# Shaping a nanobody against a bulb-type lectin domain

The target was a bulb-type lectin domain-containing protein from Kitasatospora.

Target sequence: MKNRIARTIRATVGVASVALAAALIPAGSASASANSFPYPNCSYDAGGFYFQHNNGVLMPGAAACTDKYELTLQNDGNLVLYNSSGSAIWSSQTWGHTPGSAFMQSDGNFVLYDNNHNALWSTSTWGNSGAWFFFQPDGNLVVYTGGNQFDPSGPIWSTGTYGK

Starting nanobody, numbered sequentially along the chain: EVQLVESGGGLVQPGGSLRLSCAASGRTFRDPLMGWFRQAPGKGRELVASIGGNPRQTYYPDSVEGRFTISRDNAKRMVYLQMNSLRAEDTAVYYCAARVLGDGGGLEYYWGQGTQVTVSS

Backbone model:
Amino acid sequence: MKNRIARTIRATVGVASVALAAALIPAGSASASANSFPYPNCSYDAGGFYFQHNNGVLMPGAAACTDKYELTLQNDGNLVLYNSSGSAIWSSQTWGHTPGSAFMQSDGNFVLYDNNHNALWSTSTWGNSGAWFFFQPDGNLVVYTGGNQFDPSGPIWSTGTYGK
Amino acid sequence: EVQLVESGGGLVQPGGSLRLSCAASGRTFRDPLMGWFRQAPGKGRELVASIGGNPRQTYYPDSVEGRFTISRDNAKRMVYLQMNSLRAEDTAVYYCAARVLGDGGGLEYYWGQGTQVTVSS
């Protein structure tokens, strides 16, 4: 139900998927794979995207993609995960807001803010200093308390969207 | 198959600096996750820096944060580790590693031979 709303709002936002300053792919690299992502001008990393308290911010209109999945902070305020067929497989259900940014805080909470710095949604993982958010190549979004991208450990939150 | 060859290790005094290099050759993969691990005698291998296909995506554990900097040059297939303010506890063999998605859909890991870093007065 909410996926239909997210798709409708995404369609009206347009394609202002502009140069993402912090996540831009180097000019010499191929940026897209063959798929039906709603935001095909995404910042690409086959290894996924990780957000630490001092690194990584998803800005309004920004899209991050792997070979098979795309995570987008849409200008309608919804944070949406799409598969390679263009289907929304998860969202924060925060459409109808002007987004500010999404990032990992030092308290271990991954938070989506509006443009007035009001929290719209979070993983509710506060109290876990050092936790980090991983947009995995397998399509899962996970907050880990430990480990690293080679060997993540201590999962405390996930979307459960592996392989969808 | 990917081959990784590290260089730049050596003996350095506490407070000194070293720059490690990792040259990748063989089969090419699009922008793999790359990292530097270290292993002191009798200890497990630990990650000290990683860098995604997007060079702005870096990770450091607290033990090296602010002292070590990883970077990459994808056109030259090189990965670098700048190590500053070195301490005796940084003494280890340092390994370059790559993680790629293999043809069968599983993750494949490649390791270099290691380069020795010794911090001693």
């Amino acid at each position: 139900m909410k996926n239909r709303i997210a798709r409708t709002i995404r369609a009206t936002v347009g394609v202002a998927s502009v140069a993402l300053a912090a996540a831009l792919i180097p000019a010499g690299s191929a940026s897209a794979s063959a798929n039906s992502f709603p935001y095909p001008n995404c910042s690409y990393d086959a290894g996924g995207f990780y957000f630490q308290h001092n690194n990584g911010v998803l800005m309004p209109g920004a899209a991050a993609c792997t070979d098979k999945y795309e995570l987008t902070l849409q200008n309608d305020g919804n944070l949406v995960l799409y598969n390679s067929s263009g289907s929304a497989i998860w969202s924060s259900q925060t459409w109808g807001h002007t987004p500010g940014s999404a990032f990992m805080q030092s308290d271990g909470n991954f938070v989506l803010y509006d443009n007035n710095h009001n929290a719209l949604w979070s993983t509710s993982t506060w109290g876990n200093s050092g936790a980090w958010f991983f947009f995995q190549p397998d399509g899962n979004l996970v907050v880990y308390t430990g480990g690293n991208q080679f060997d993540p450990s201590g999962p405390i939150w996930s979307t459960g969207t592996y392989g969808k | 198959e990917v081959q990784l060859v590290e260089s730049g290790g050596g003996l350095v005094q506490p407070g000194g600096s070293l720059r490690l290099s990792c040259a990748a050759s063989g089969r090419t993969f699009r922008d793999p996750l790359m990292g530097w691990f270290r292993q002191a005698p009798g200890k497990g291998r630990e990650l000290v820096a990683s860098i995604g296909g997007n060079p702005r995506q870096t990770y450091y554990p607290d033990s090296v944060e602010g002292r070590f900097t990883i970077s990459r040059d994808n056109a030259k297939r090189m990965v670098y580790l700048q190590m500053n303010s070195l301490r005796a506890e940084d003494t280890a063999v340092y390994y370059c590693a790559a993680r790629v998605l293999g043809d069968g859909g599983g993750l494949e890991y490649y390791w270099g031979q290691g380069t020795q870093v010794t911090v001693s007065s």

All structures and binding effects described here were predicted by computation, and none was measured at the bench.

## The start of CDR2

The first variant, G52K in CDR2, was predicted to be strongly deleterious relative to the starting design. Binder G52 had only grazed target D45, and with lysine there the complex could not be modelled reliably. Glycine has no side chain and lets a loop lie close to its partner, so lysine probably lacked room, even with an acidic residue nearby. The starting design remained the current lead.

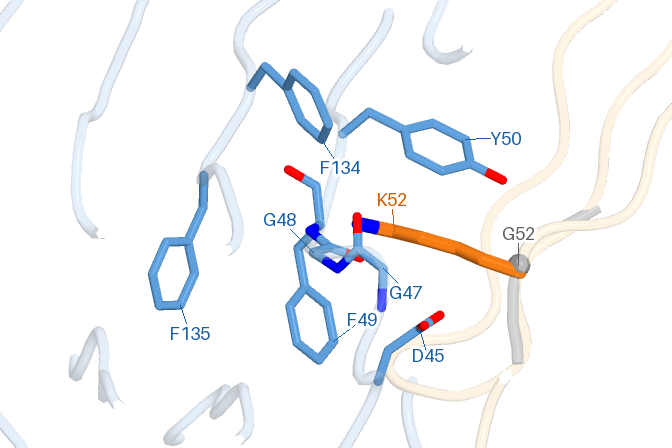
G52K is laid onto the earlier pose, with the old residue in gray, the new side chain in orange and target residues, including D45, F49 and Y50, in blue. Throughout, dashed lines are the polar contacts of just the one model drawn; the discussion ignores those that don't recur across predictions.

One position earlier, I51E was computed to be highly unfavorable and was dropped. Binder I51 had made no lasting contact with the target, yet the variant had no dependable binding pose. Isoleucine here usually points into a nanobody's core, so a buried charge may have disturbed the support for CDR2.

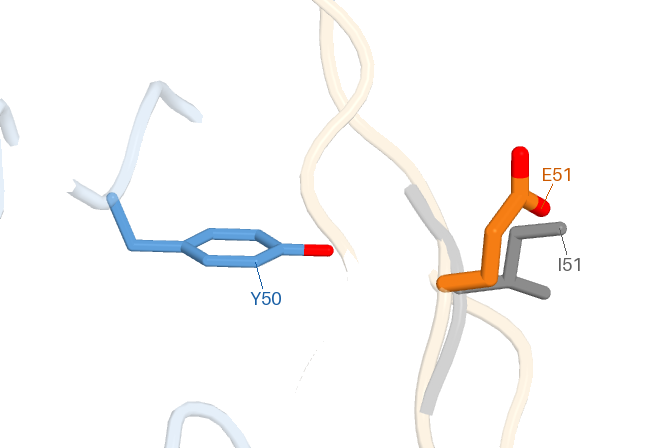
I51E is overlaid on the earlier pose, with target Y50.

## The CDR3 loop

L101Y in CDR3 was predicted to boost binding and became the current lead. The leucine had no consistent partner, whereas the tyrosine rested against target P137. The pose shifted, and binder Y59 lost its contact with target Q52. Aromatic rings often stack well on proline, which may explain the gain.

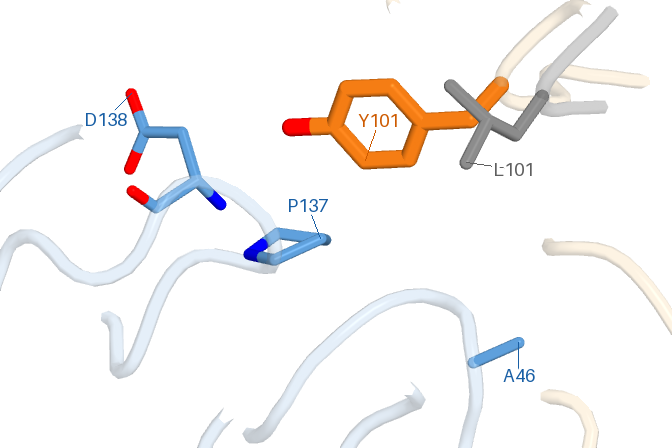
L101Y is shown with target A46, P137 and D138.

Further along the loop, G104S was predicted to be neutral and was not kept. Neither glycine nor serine engaged the target steadily. The binder moved enough for its Y59 to meet target Q52 and Q149, but these added contacts brought no net benefit.

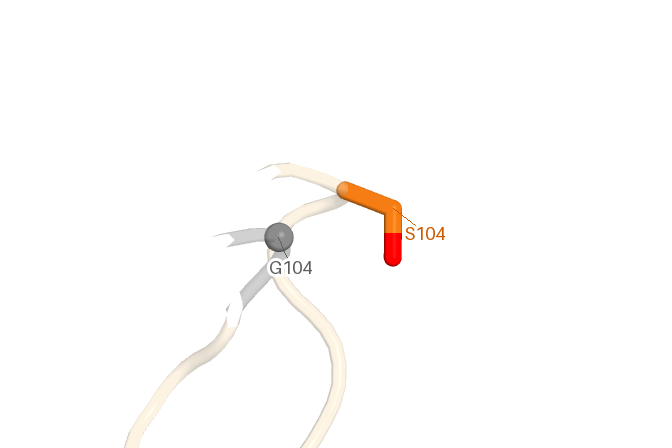
G104S is shown with no target residue near enough to draw.

The next variant combined R99M and Y101F and was far inferior by the score. In the current lead, binder R99 hydrogen-bonded to the backbone of target G47 and Q149 and lay against target F150, while binder Y101 met target P137. The variant could not be placed with confidence. Methionine lacks arginine's hydrogen-bond donors and phenylalanine lacks tyrosine's hydroxyl, but this pairing could not separate their effects.

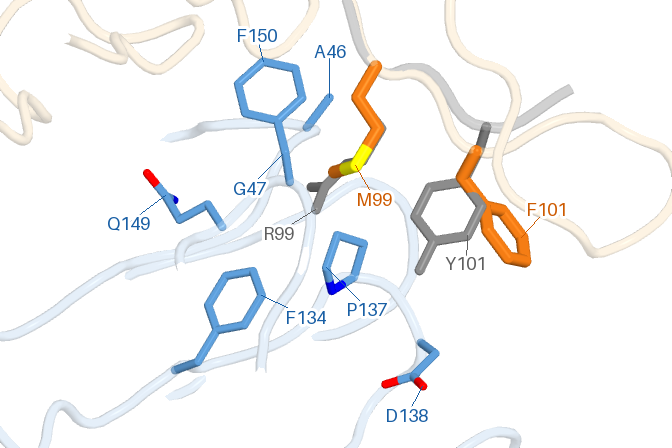
R99M and Y101F are laid onto the earlier pose, with target residues including G47, P137, Q149 and F150.

On its own, R99V was predicted to diminish binding sharply, and no reliable complex emerged. Valine is short and nonpolar, so it could not reproduce arginine's hydrogen bonds to the target backbone and probably covered less of target F150. Replacing R99 was thus costly even with binder Y101 intact.

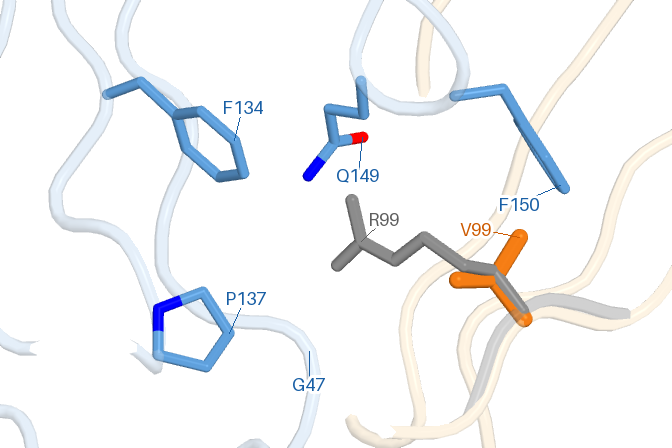
R99V is overlaid on the earlier pose near target G47, Q149 and F150.

## Around target F150

G35D in CDR1 was predicted to be severely damaging. Binder G35 had lightly touched target F150, a ring also surrounded by binder L33, F37, L47 and R99. The aspartate variant gave no trustworthy pose, probably because it brought both bulk and charge into a snug, largely hydrophobic pocket.

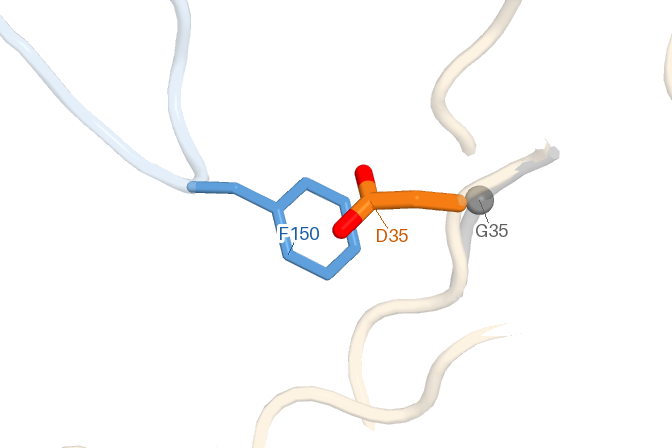
G35D is laid onto the earlier pose beside target F150.

Back in CDR3, R99N was computed to be very unfavorable, leaving the current lead unchanged. No convincing pose was found. Asparagine can donate hydrogen bonds, but it is much shorter than arginine and uncharged. Together with the methionine and valine variants, this suggested that the site needed arginine's combination of reach, donors and a broad surface against target F150.

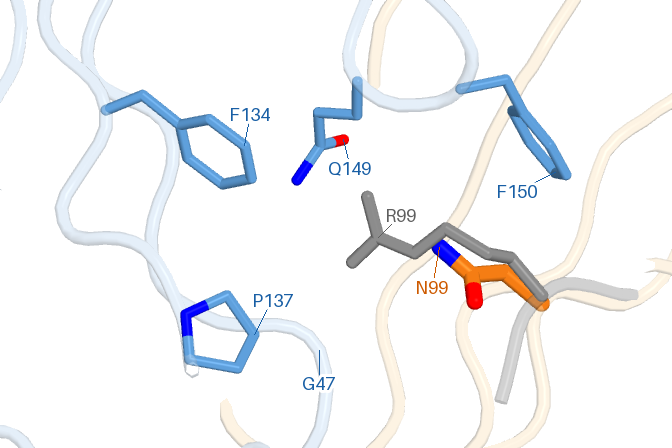
R99N is overlaid on the earlier pose, with target residues including G47, Q149 and F150.

## The CDR1 edge

R30S was predicted to be tolerated, with no gain, and was not carried forward. Binder R30 had packed against and hydrogen-bonded to target Y44 and formed a salt bridge with target D67. Serine kept none of this, but the pose shifted and binder Y59 picked up target Q52 and Q149. Those contacts may have compensated, or the arginine's interactions may have been worth little, as is common where water competes for charged groups.

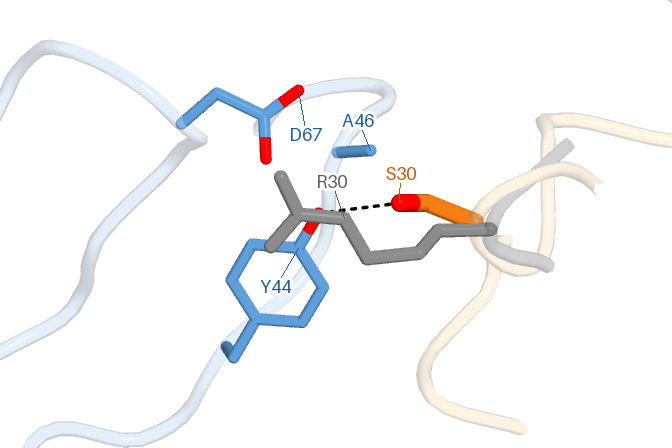
R30S is shown with target Y44, A46 and D67.

## The far end of CDR3

Y109D was predicted to be highly beneficial and joined L101Y in the current lead. Binder Y109 had lain against target F150 and hydrogen-bonded to its backbone, whereas aspartate made no persistent contact.

The binder settled differently. Its R99 gave up the hydrogen bond to the backbone of target G47 and gained one to the backbone of target F150. Binder Y101 now reached target G47, and binder Y59 reached target N148. Removing the bulky tyrosine may have let R99 take over its backbone partner and allowed a better overall fit.

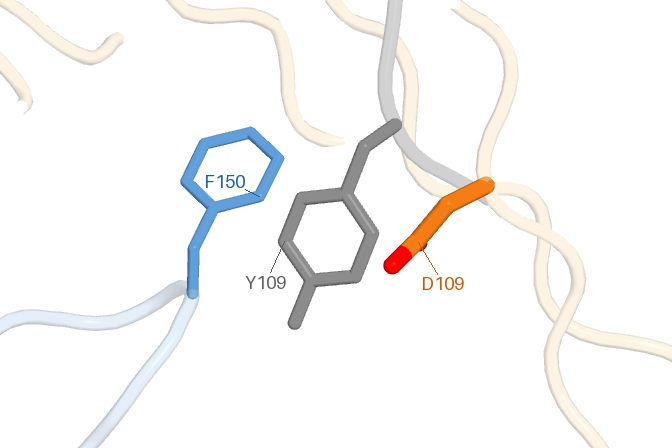
Y109D is shown with target F150.

L107Y and E108T, made together, were predicted to be advantageous, and both passed into the current lead. Neither position held a stable contact with the target before or after, so the contacts did not explain the gain, and neither change could be credited alone.

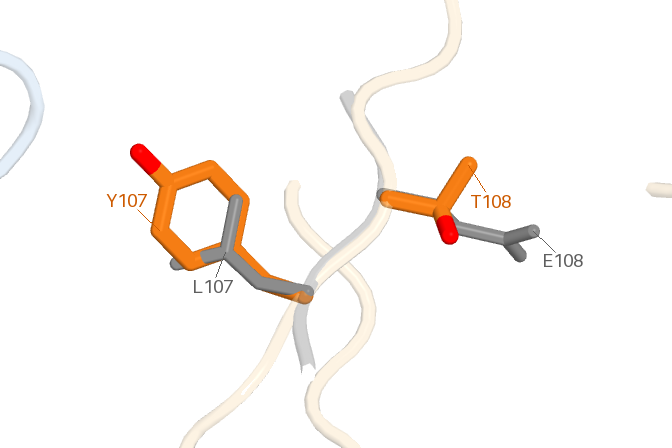
L107Y and E108T are shown with no target residue in drawing range.

## The margins of CDR2 and CDR3

In CDR2, R56S was computed to be neutral and was set aside. The arginine had brushed target L24 and N55, and serine brushed only N55. A backbone hydrogen bond from binder T58 switched from target Q52 to N55, while binder D103 lost contact with target K68. The long side chain apparently contributed little here.

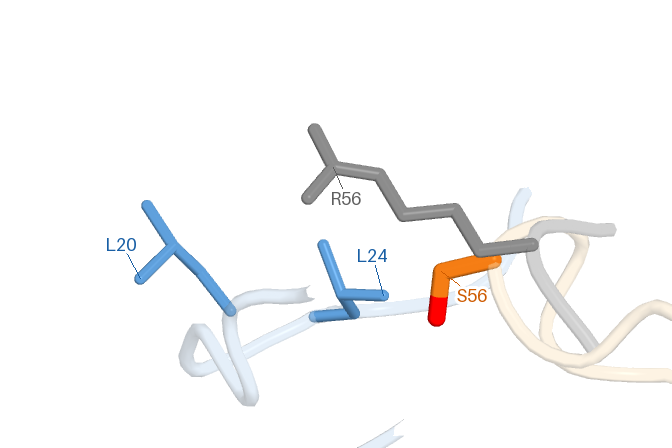
R56S is shown with target L20 and L24.

G104S, tried again on the updated CDR3, was level with the current lead by the score and was not adopted. Binder G104 now skimmed target K68, P137 and D138, and serine retained only the faint contact with D138. Such glancing contacts seemed to matter little.

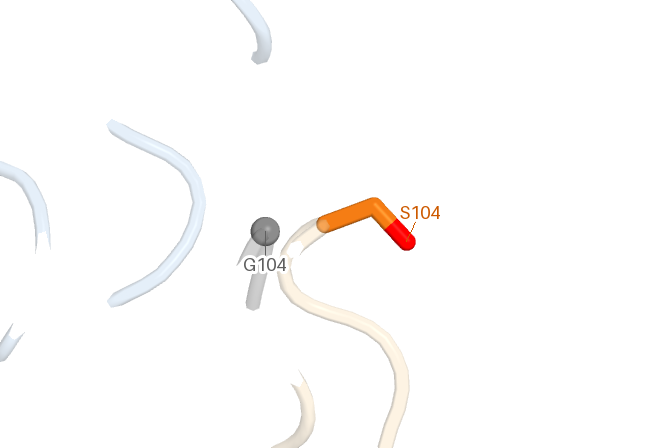
G104S is shown without target residues, none being close enough to draw.

Combining R56S and G104S was also predicted to be neutral, so the current lead stood. Binder S56 grazed target N55, binder S104 grazed target K68, and binder D103 again lost its contact with K68. The two changes revealed no hidden benefit together.

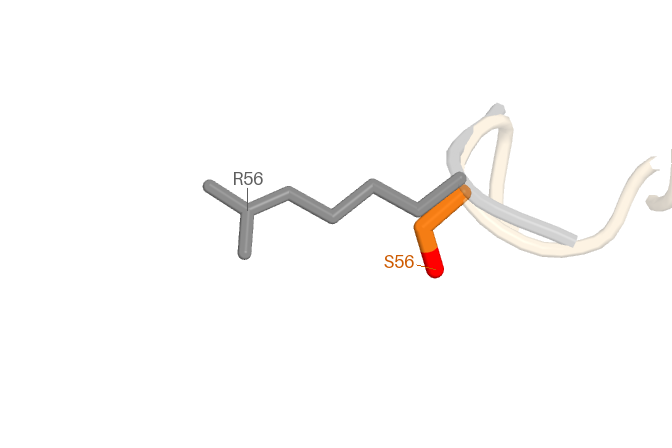
R56S is shown with the old binder laid onto the new pose and no target residue near enough to draw.

Y59H in CDR2 was predicted to be tolerated but offered no advantage, and tyrosine stayed. Binder Y59 had rested on target N148 and Q149. Histidine kept the Q149 contact, lost N148 and hydrogen-bonded to target Q52. The smaller polar ring appeared to trade packing for a hydrogen bond of similar worth.

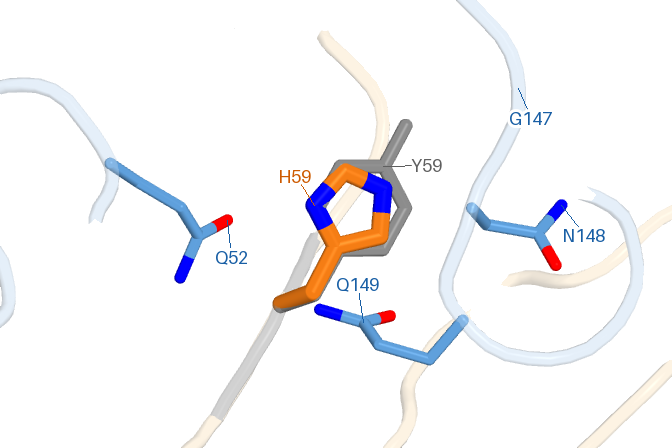
Y59H is shown with the old binder laid onto the new pose, beside target Q52, G147, N148 and Q149.

## Charged residues of CDR3

R99D with D103E was predicted to be strongly deleterious. In the current lead, binder R99 lay on target F150 and hydrogen-bonded to its backbone, while binder D103 leaned on target K68. The variant had no reliable pose. Aspartate reversed the charge at position 99 and removed arginine's reach and donors. The earlier R99 variants made this the likelier cause, although D103E was never tested alone.

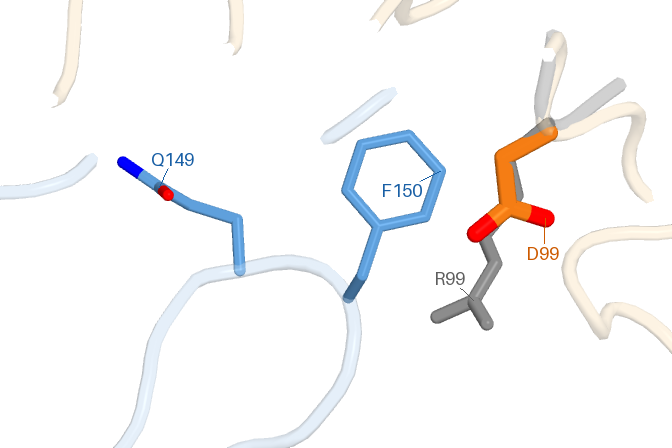
R99D is laid onto the earlier pose with target Q149 and F150.

## The whole interface

The best design carried L101Y, L107Y, E108T and Y109D. It was far superior to the starting nanobody by the score, and its interface was modelled with confidence.

Final sequence: EVQLVESGGGLVQPGGSLRLSCAASGRTFRDPLMGWFRQAPGKGRELVASIGGNPRQTYYPDSVEGRFTISRDNAKRMVYLQMNSLRAEDTAVYYCAARVYGDGGGYTDYWGQGTQVTVSS

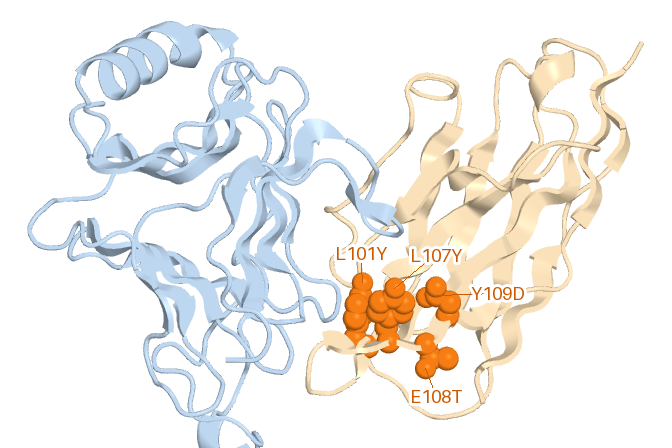
The final complex is shown with the target in pale blue, the binder in pale orange and the side chains that differ from the start as orange spheres.

The predictions favored a binder that enclosed target F150 with hydrophobic L33, F37 and L47, left space at G35, and kept arginine at 99 to reach the target backbone. Binder G53, N54 and Q57, which were never varied, hydrogen-bonded to target D45, and Q57 also lay against target F49 and Y50. In CDR3, the predictions preferred tyrosine at 101 against target P137, aspartate over tyrosine at 109, and Y107 with T108 as a pair.

Binder positions 30, 56 and 104 accepted serine, and 59 accepted histidine, without predicted gain. The changes to avoid were replacing R99, putting larger, charged side chains at G35 or G52, and exchanging hydrophobic I51 for an acidic residue.